# Recognition of ribosomal protein uL18 by a nanobody

The surface covered by this nanobody consisted of an exposed β-strand, a neighboring stretch of helix and a loop just beyond the strand. It belonged to large ribosomal subunit protein uL18 from Verrucomicrobiota.

Target sequence: MKLSKKKELSQKRRWRIRKKVNGTGDRPRVCVRFTNKNIHAQCIDDEKSHTLLGIATTHSDYKDILPNVGGAEKFGSAFGSKIKGAGVSSIVFDRAGRKYHGCVKAFADALRKEGLQF

Starting nanobody: DVQLVESGGGLVHPGGSLRLSCAASGRTDSIYSMGWFRQAPGKDREFVAAISWSGGNTYYADSVQGRFTISRDNDKNSVYLQMNSLKPEDTAVYYCAANDFIFLGSAERLYKYWGRGTQVTVSS

This is the structural model for those sequences.
Amino acid sequence: MKLSKKKELSQKRRWRIRKKVNGTGDRPRVCVRFTNKNIHAQCIDDEKSHTLLGIATTHSDYKDILPNVGGAEKFGSAFGSKIKGAGVSSIVFDRAGRKYHGCVKAFADALRKEGLQF
Amino acid sequence: DVQLVESGGGLVHPGGSLRLSCAASGRTDSIYSMGWFRQAPGKDREFVAAISWSGGNTYYADSVQGRFTISRDNDKNSVYLQMNSLKPEDTAVYYCAANDFIFLGSAERLYKYWGRGTQVTVSS
Repeated sequence: MKLSKKKELSQKRRWRIRKKVNGTGDRPRVCVRFTNKNIHAQCIDDEKSHTLLGIATTHSDYKDILPNVGGAEKFGSAFGSKIKGAGVSSIVFDRAGRKYHGCVKAFADALRKEGLQF
Repeated sequence: DVQLVESGGGLVHPGGSLRLSCAASGRTDSIYSMGWFRQAPGKDREFVAAISWSGGNTYYADSVQGRFTISRDNDKNSVYLQMNSLKPEDTAVYYCAANDFIFLGSAERLYKYWGRGTQVTVSS
């Protein structure tokens, strides 16, 4: 019986890991969050723990964008344009565990249409 | 519809300190990040530091990391640059810049609003 050895291997699997998706300065992480009323998007350099870019529909320029498929497309185009303007052409897209469809897909497709690689 | 006015520049000896201020006026409720750039004589304008309006996240150019500190006072619609351990190569016109979105990076074309600049001279 090797129960104690399994426990040793299990505790050797000391997890320290939540680095599911990491962005860098050259290939930053883009994440998007849809709430009932708003959309929030960030572009993050995880190596330096700083947000490179951020927009939200609570910002005055985006208040008329709704958190639906059409709004996600518009918001993604605006955010993608700013990412390209910052000199970034390649990103890591972070779904935050959500399934890749609906609003998240519309947002990501809009980023690709702006020329971002991921 | 946003005006930025820098102040606090001047002449200082090497190793000295200065504190720059930038006051925003007009539609300040549309400002989400601010930063500092500088331009030395005969050189391109370069990024110095940026700060987000909410949360106070900061970002610095490598050449000033550890010597300069950017900070904000939301009640006064102002951002500050504390410059310590100044060197002759820090001599430049310092410009305040601001954005209507969060941007903590060096791409100057993404900064929407600009001040007129304040001169900093580090010389014996």

Both the structures and the effects on binding came from computational prediction, and none was measured. Residues are numbered sequentially along each chain, not by an antibody convention.

The nanobody's third complementarity-determining region (CDR3) lay along the target strand, with backbone hydrogen bonds joining binder I102 to target G54 and binder L104 to target L52. Nearby side chains reached the target helix at K82, G85 and A86. Each variant was compared with the parent sequence, meaning the best design up to that point.

## CDR3 along the target strand

F101E replaced a binder phenylalanine that rested against target L53 and I55 in the strand and K82 in the helix. Predicted binding was much weaker, and the variant could not be placed reliably on the target. Glutamate might have paired with the lysine, but losing the ring and bringing a charge beside aliphatic side chains probably cost far more.

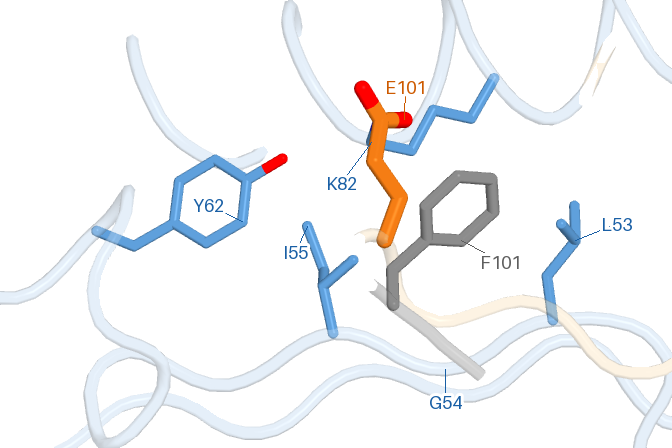
F101E is overlaid on the parent's pose near target L53, I55 and K82, with the old side chain gray, the new one orange and target residues blue. Here and below, any dashes link polar atoms that lie close in one sampled model; the text counts only contacts that most of the models share.

F101Y added a hydroxyl to the same ring beside target L53, I55 and K82. This variant outperformed the starting design in silico and became the parent sequence. Tyrosine kept the same partners, so the contacts alone did not explain the gain. It may have suited a site where a nonpolar patch met the charged end of a lysine.

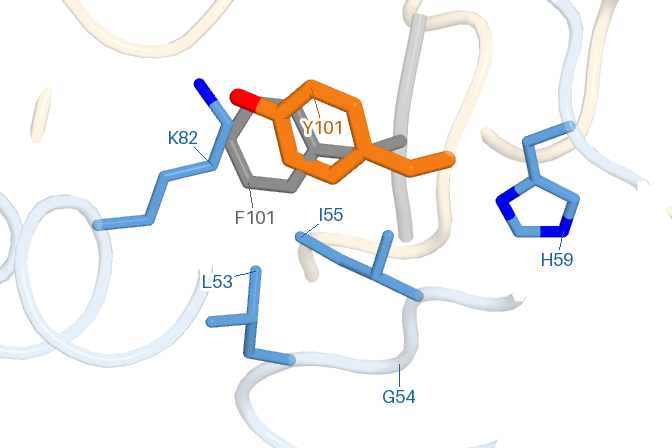
F101Y is shown with target L53, I55 and K82.

F103Y made the same chemical change at a binder phenylalanine that touched target L52, L53 and A86. The mutation was computed to be unfavorable and was not kept. Tyrosine still met the leucines but no longer touched A86, suggesting that, in this parent, accommodating the hydroxyl drew the ring away from the helix.

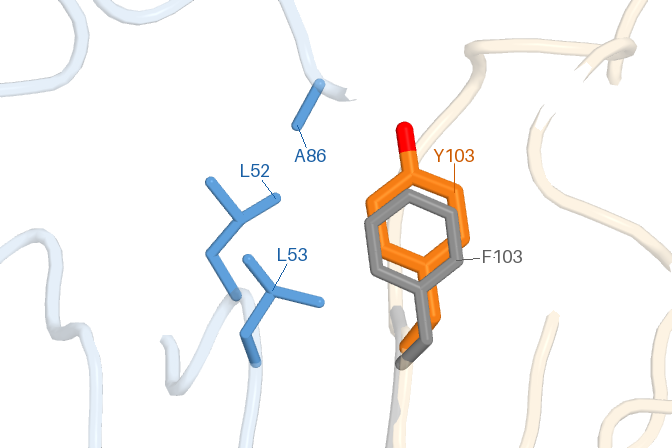
F103Y is shown among target L52, L53 and A86.

I102R altered the binder residue between those aromatics, an isoleucine that lay against target G54 and shared a backbone hydrogen bond with it. The variant underperformed badly in silico, yielding no dependable binding geometry. Arginine can form the same backbone bond, so the likelier difficulty was its flexible, charged side chain making a poor cover for the strand.

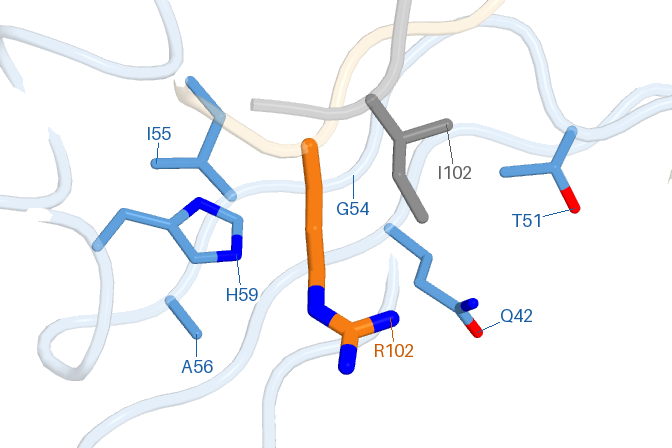
I102R is superimposed on the parent's pose near target T51, G54 and A56.

## CDR2 and target H50

Y59T shortened a tyrosine in the binder's CDR2 that leaned on target H50. This mutation was expected to reduce affinity sharply, and no well-defined complex emerged. Threonine retained a hydroxyl but probably lacked the reach and flat face needed to cover the histidine.

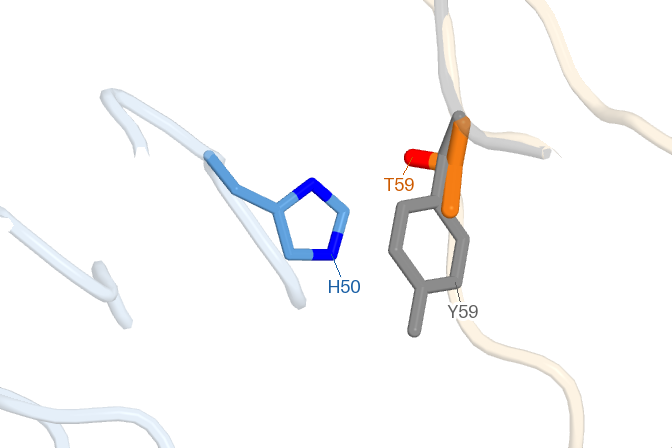
Y59T is laid onto the parent's pose beside target H50.

Y59Q put glutamine, a longer polar residue than threonine, in place of the same tyrosine at target H50. Predicted binding was far weaker, with the nanobody's placement uncertain. Together, these replacements suggested that the aromatic ring mattered more than hydrogen-bonding capacity, and Y59 was retained.

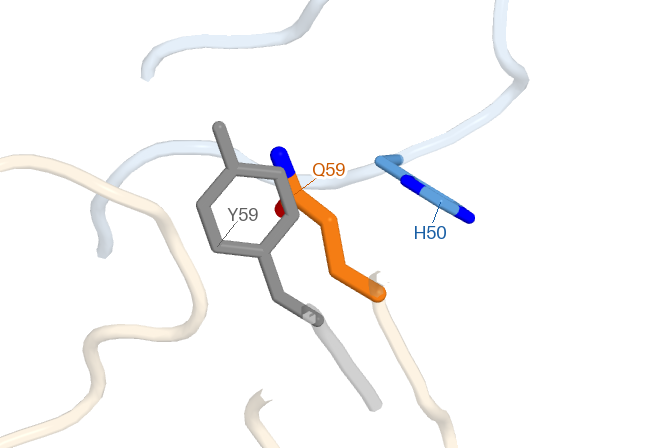
Y59Q is shown next to target H50.

## The flanks of CDR3

A107H enlarged a binder alanine that only grazed target G85 and A86 in the parent sequence. The change was computed to be highly unfavorable and left no trustworthy pose. An imidazole ring may have been too bulky for this approach to the helix, since a light contact need not imply spare room.

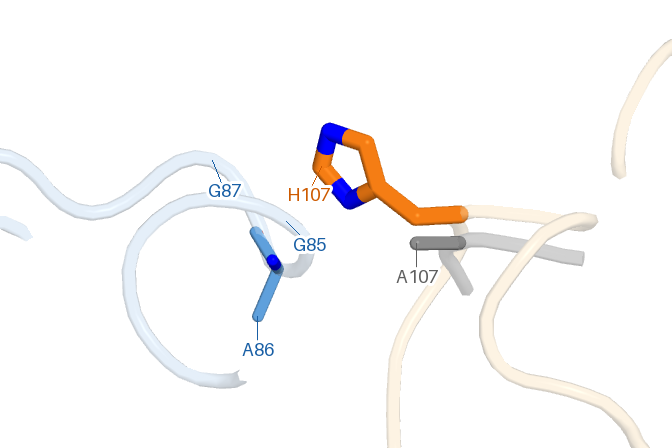
A107H is shown with target G85, A86 and G87.

D100T removed a binder carboxylate that sat near the like charge of target D61, at a residue whose backbone hydrogen-bonded to target H59. The variant underperformed its parent by a wide margin in silico. No reliable interface formed, although relieving the repulsion had looked helpful. The contacts did not account for this, but aspartate may have helped shape CDR3.

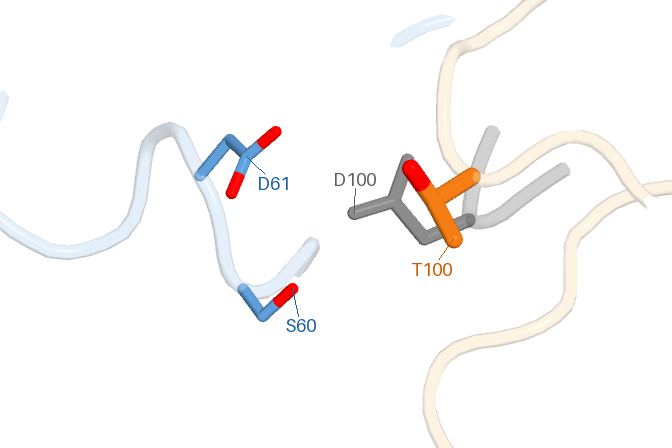
D100T is overlaid on the parent's pose near target S60 and D61.

K112N exchanged a binder lysine, salt-bridged to target D61, for a shorter, neutral amide. Predicted binding became much weaker, and the variant had no convincing docked position. Loss of the charge pair was a plausible cause, particularly with binder D100 also close to that target aspartate.

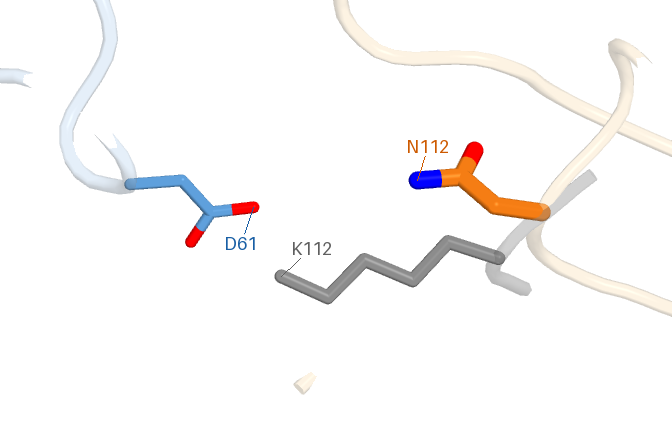
K112N is shown with target D61.

D100Y introduced a large aromatic residue where the binder's aspartate had bonded through its backbone to target H59 and approached D61. It was expected to reduce affinity greatly, and the binding mode was unresolved. Both a small and a large neutral replacement had now fared poorly, pointing to a need for aspartate's charge or geometry.

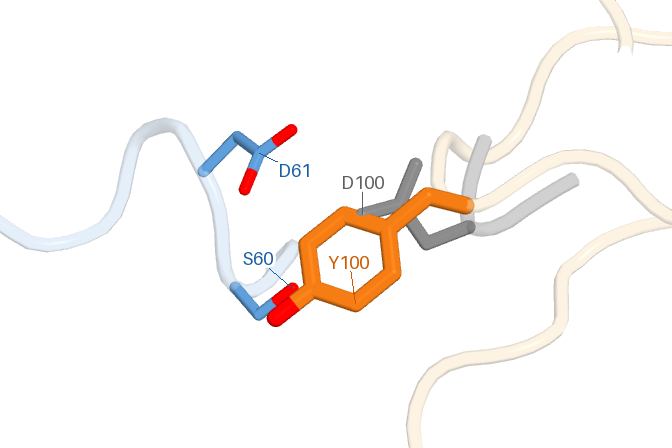
D100Y is superimposed on the parent's pose beside target S60 and D61.

## Contacts with the target helix

Y101D placed a short acidic side chain where the binder's tyrosine covered target L53, I55 and K82. The mutation was computed to be strongly unfavorable, with no credible complex. As with glutamate, possible attraction to the lysine apparently could not make up for lost aromatic packing.

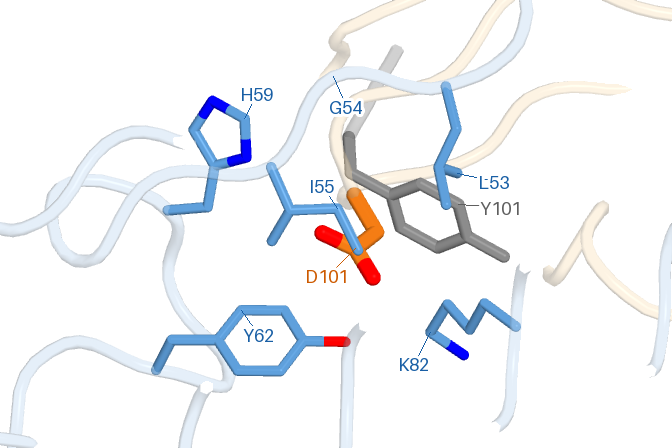
Y101D is laid onto the parent's pose among target L53, I55 and K82.

R109K changed a binder arginine that rested on target G85, while conserving its positive charge. Predicted binding was stronger, and the mutation joined F101Y in the parent sequence. Lysine touched the same glycine, leaving the improvement without an evident cause in the contacts. Its smaller charged group may have fitted more easily against the helix.

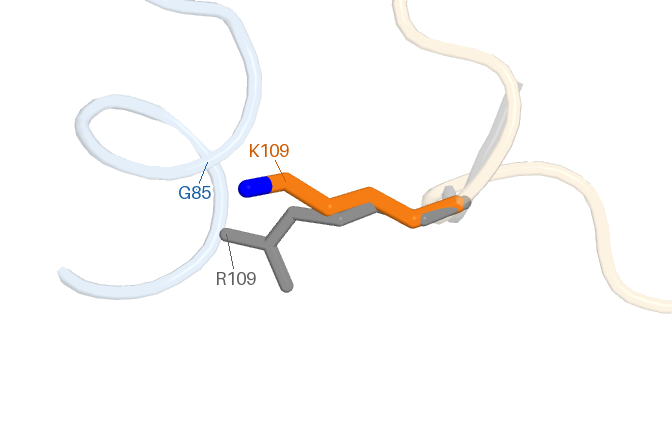
R109K is shown beside target G85.

## The center of the interface

F103I substituted a branched aliphatic side chain for the binder ring that contacted target L52, L53 and A86. In silico, the variant underperformed severely and could not be positioned with confidence. Hydrophobicity alone seemed insufficient here, and spanning strand and helix probably required the ring's length and shape.

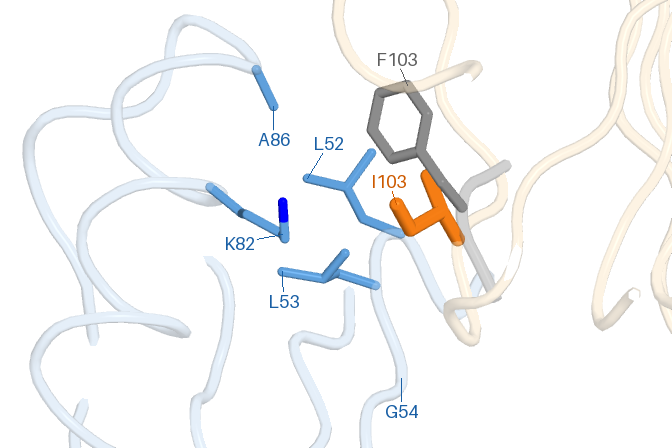
F103I is overlaid on the parent's pose near target L52, L53 and A86.

I102Y brought an aromatic ring to the binder position that lay against target G54 and paired with its backbone. The mutation was expected to enhance affinity substantially and was carried into the parent sequence. Tyrosine preserved those interactions and also reached target T51 and L53. Because glycine has no side chain, it probably left an open patch of strand that a broad ring could cover.

Contacts shifted elsewhere too. Binder D100 gained packing and a hydrogen bond with target H59, and binder A107 settled against target A86. Meanwhile, binder Y32 lost its contact with H59, and the salt bridge from binder K112 to target D61 disappeared, so the benefit may not have been purely local.

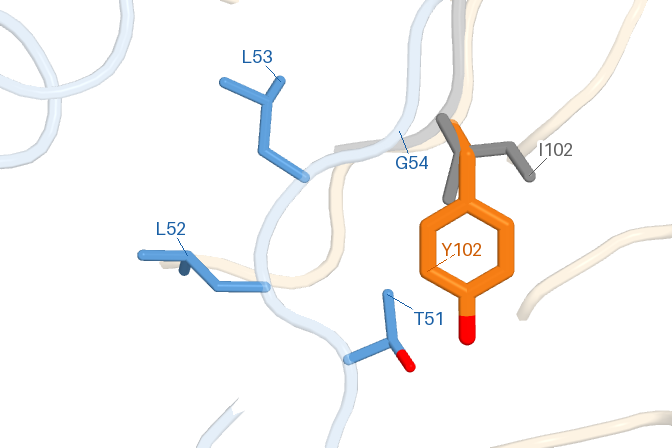
I102Y is shown with target T51, L52, L53 and G54.

F103Y was then made in the parent containing Y102, where the binder's phenylalanine still met target L52, L53 and A86. Predicted binding was essentially unchanged, and phenylalanine stayed. This time tyrosine maintained the contact with A86 as well as the leucines, which may explain why its earlier penalty did not recur.

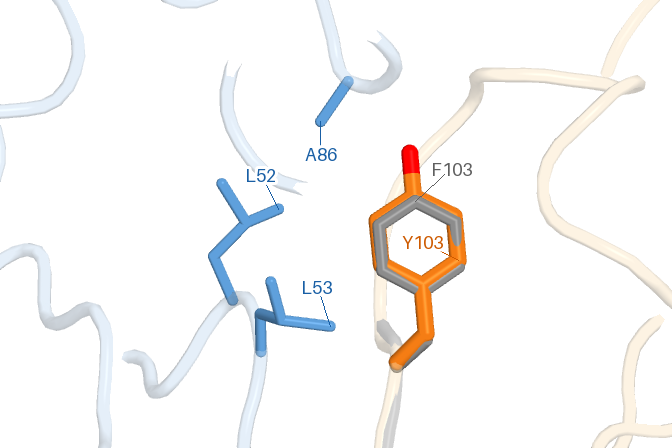
F103Y is shown beside target L52, L53 and A86.

Y101R put a long, positively charged side chain in place of the binder ring on target L53, I55 and K82. The change was computed to be very unfavorable, and no reliable arrangement of the complex was found. Repulsion from K82 may have contributed, but poor results with both signs of charge pointed mainly to a need for a neutral aromatic surface.

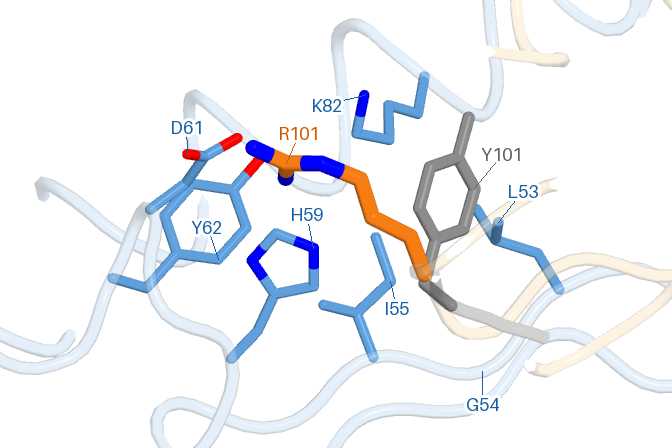
Y101R is superimposed on the parent's pose near target L53, I55 and K82.

## The interface as a whole

The best design was F101Y/I102Y/R109K. Its interface was modelled with confidence, and its predicted binding was much stronger than that of the starting nanobody.

Final sequence: DVQLVESGGGLVHPGGSLRLSCAASGRTDSIYSMGWFRQAPGKDREFVAAISWSGGNTYYADSVQGRFTISRDNDKNSVYLQMNSLKPEDTAVYYCAANDYYFLGSAEKLYKYWGRGTQVTVSS

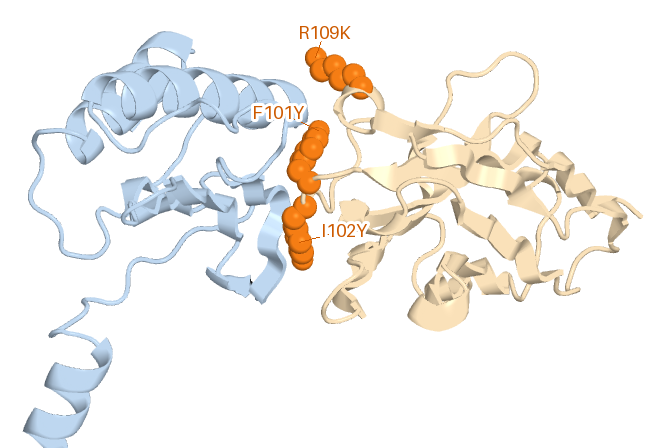
The whole complex is shown with the target pale blue, the binder pale orange and the side chains of F101Y/I102Y/R109K as orange spheres.

The predictions favored a CDR3 that paired with the target strand through the backbones of residues 102 and 104 and covered it with consecutive aromatic side chains. Of the residues tried, tyrosine was preferred at binder position 101, against target L53, I55 and K82, and at 102, over target T51, L53 and G54. Phenylalanine suited position 103, between the target's leucines and A86, where tyrosine was at best equivalent.

Around this core, the predictions favored the binder's aromatic Y59 on target H50, aspartate at 100 beside target H59, a small residue at 107 and lysine at 109 against the helix. Binder K112 was preferred to asparagine, although its salt bridge was absent from the best design. The changes to avoid were charges at 101 or 102, loss of the ring at 59 or 103, added bulk at 107, and removal of D100 merely because a like charge lay nearby.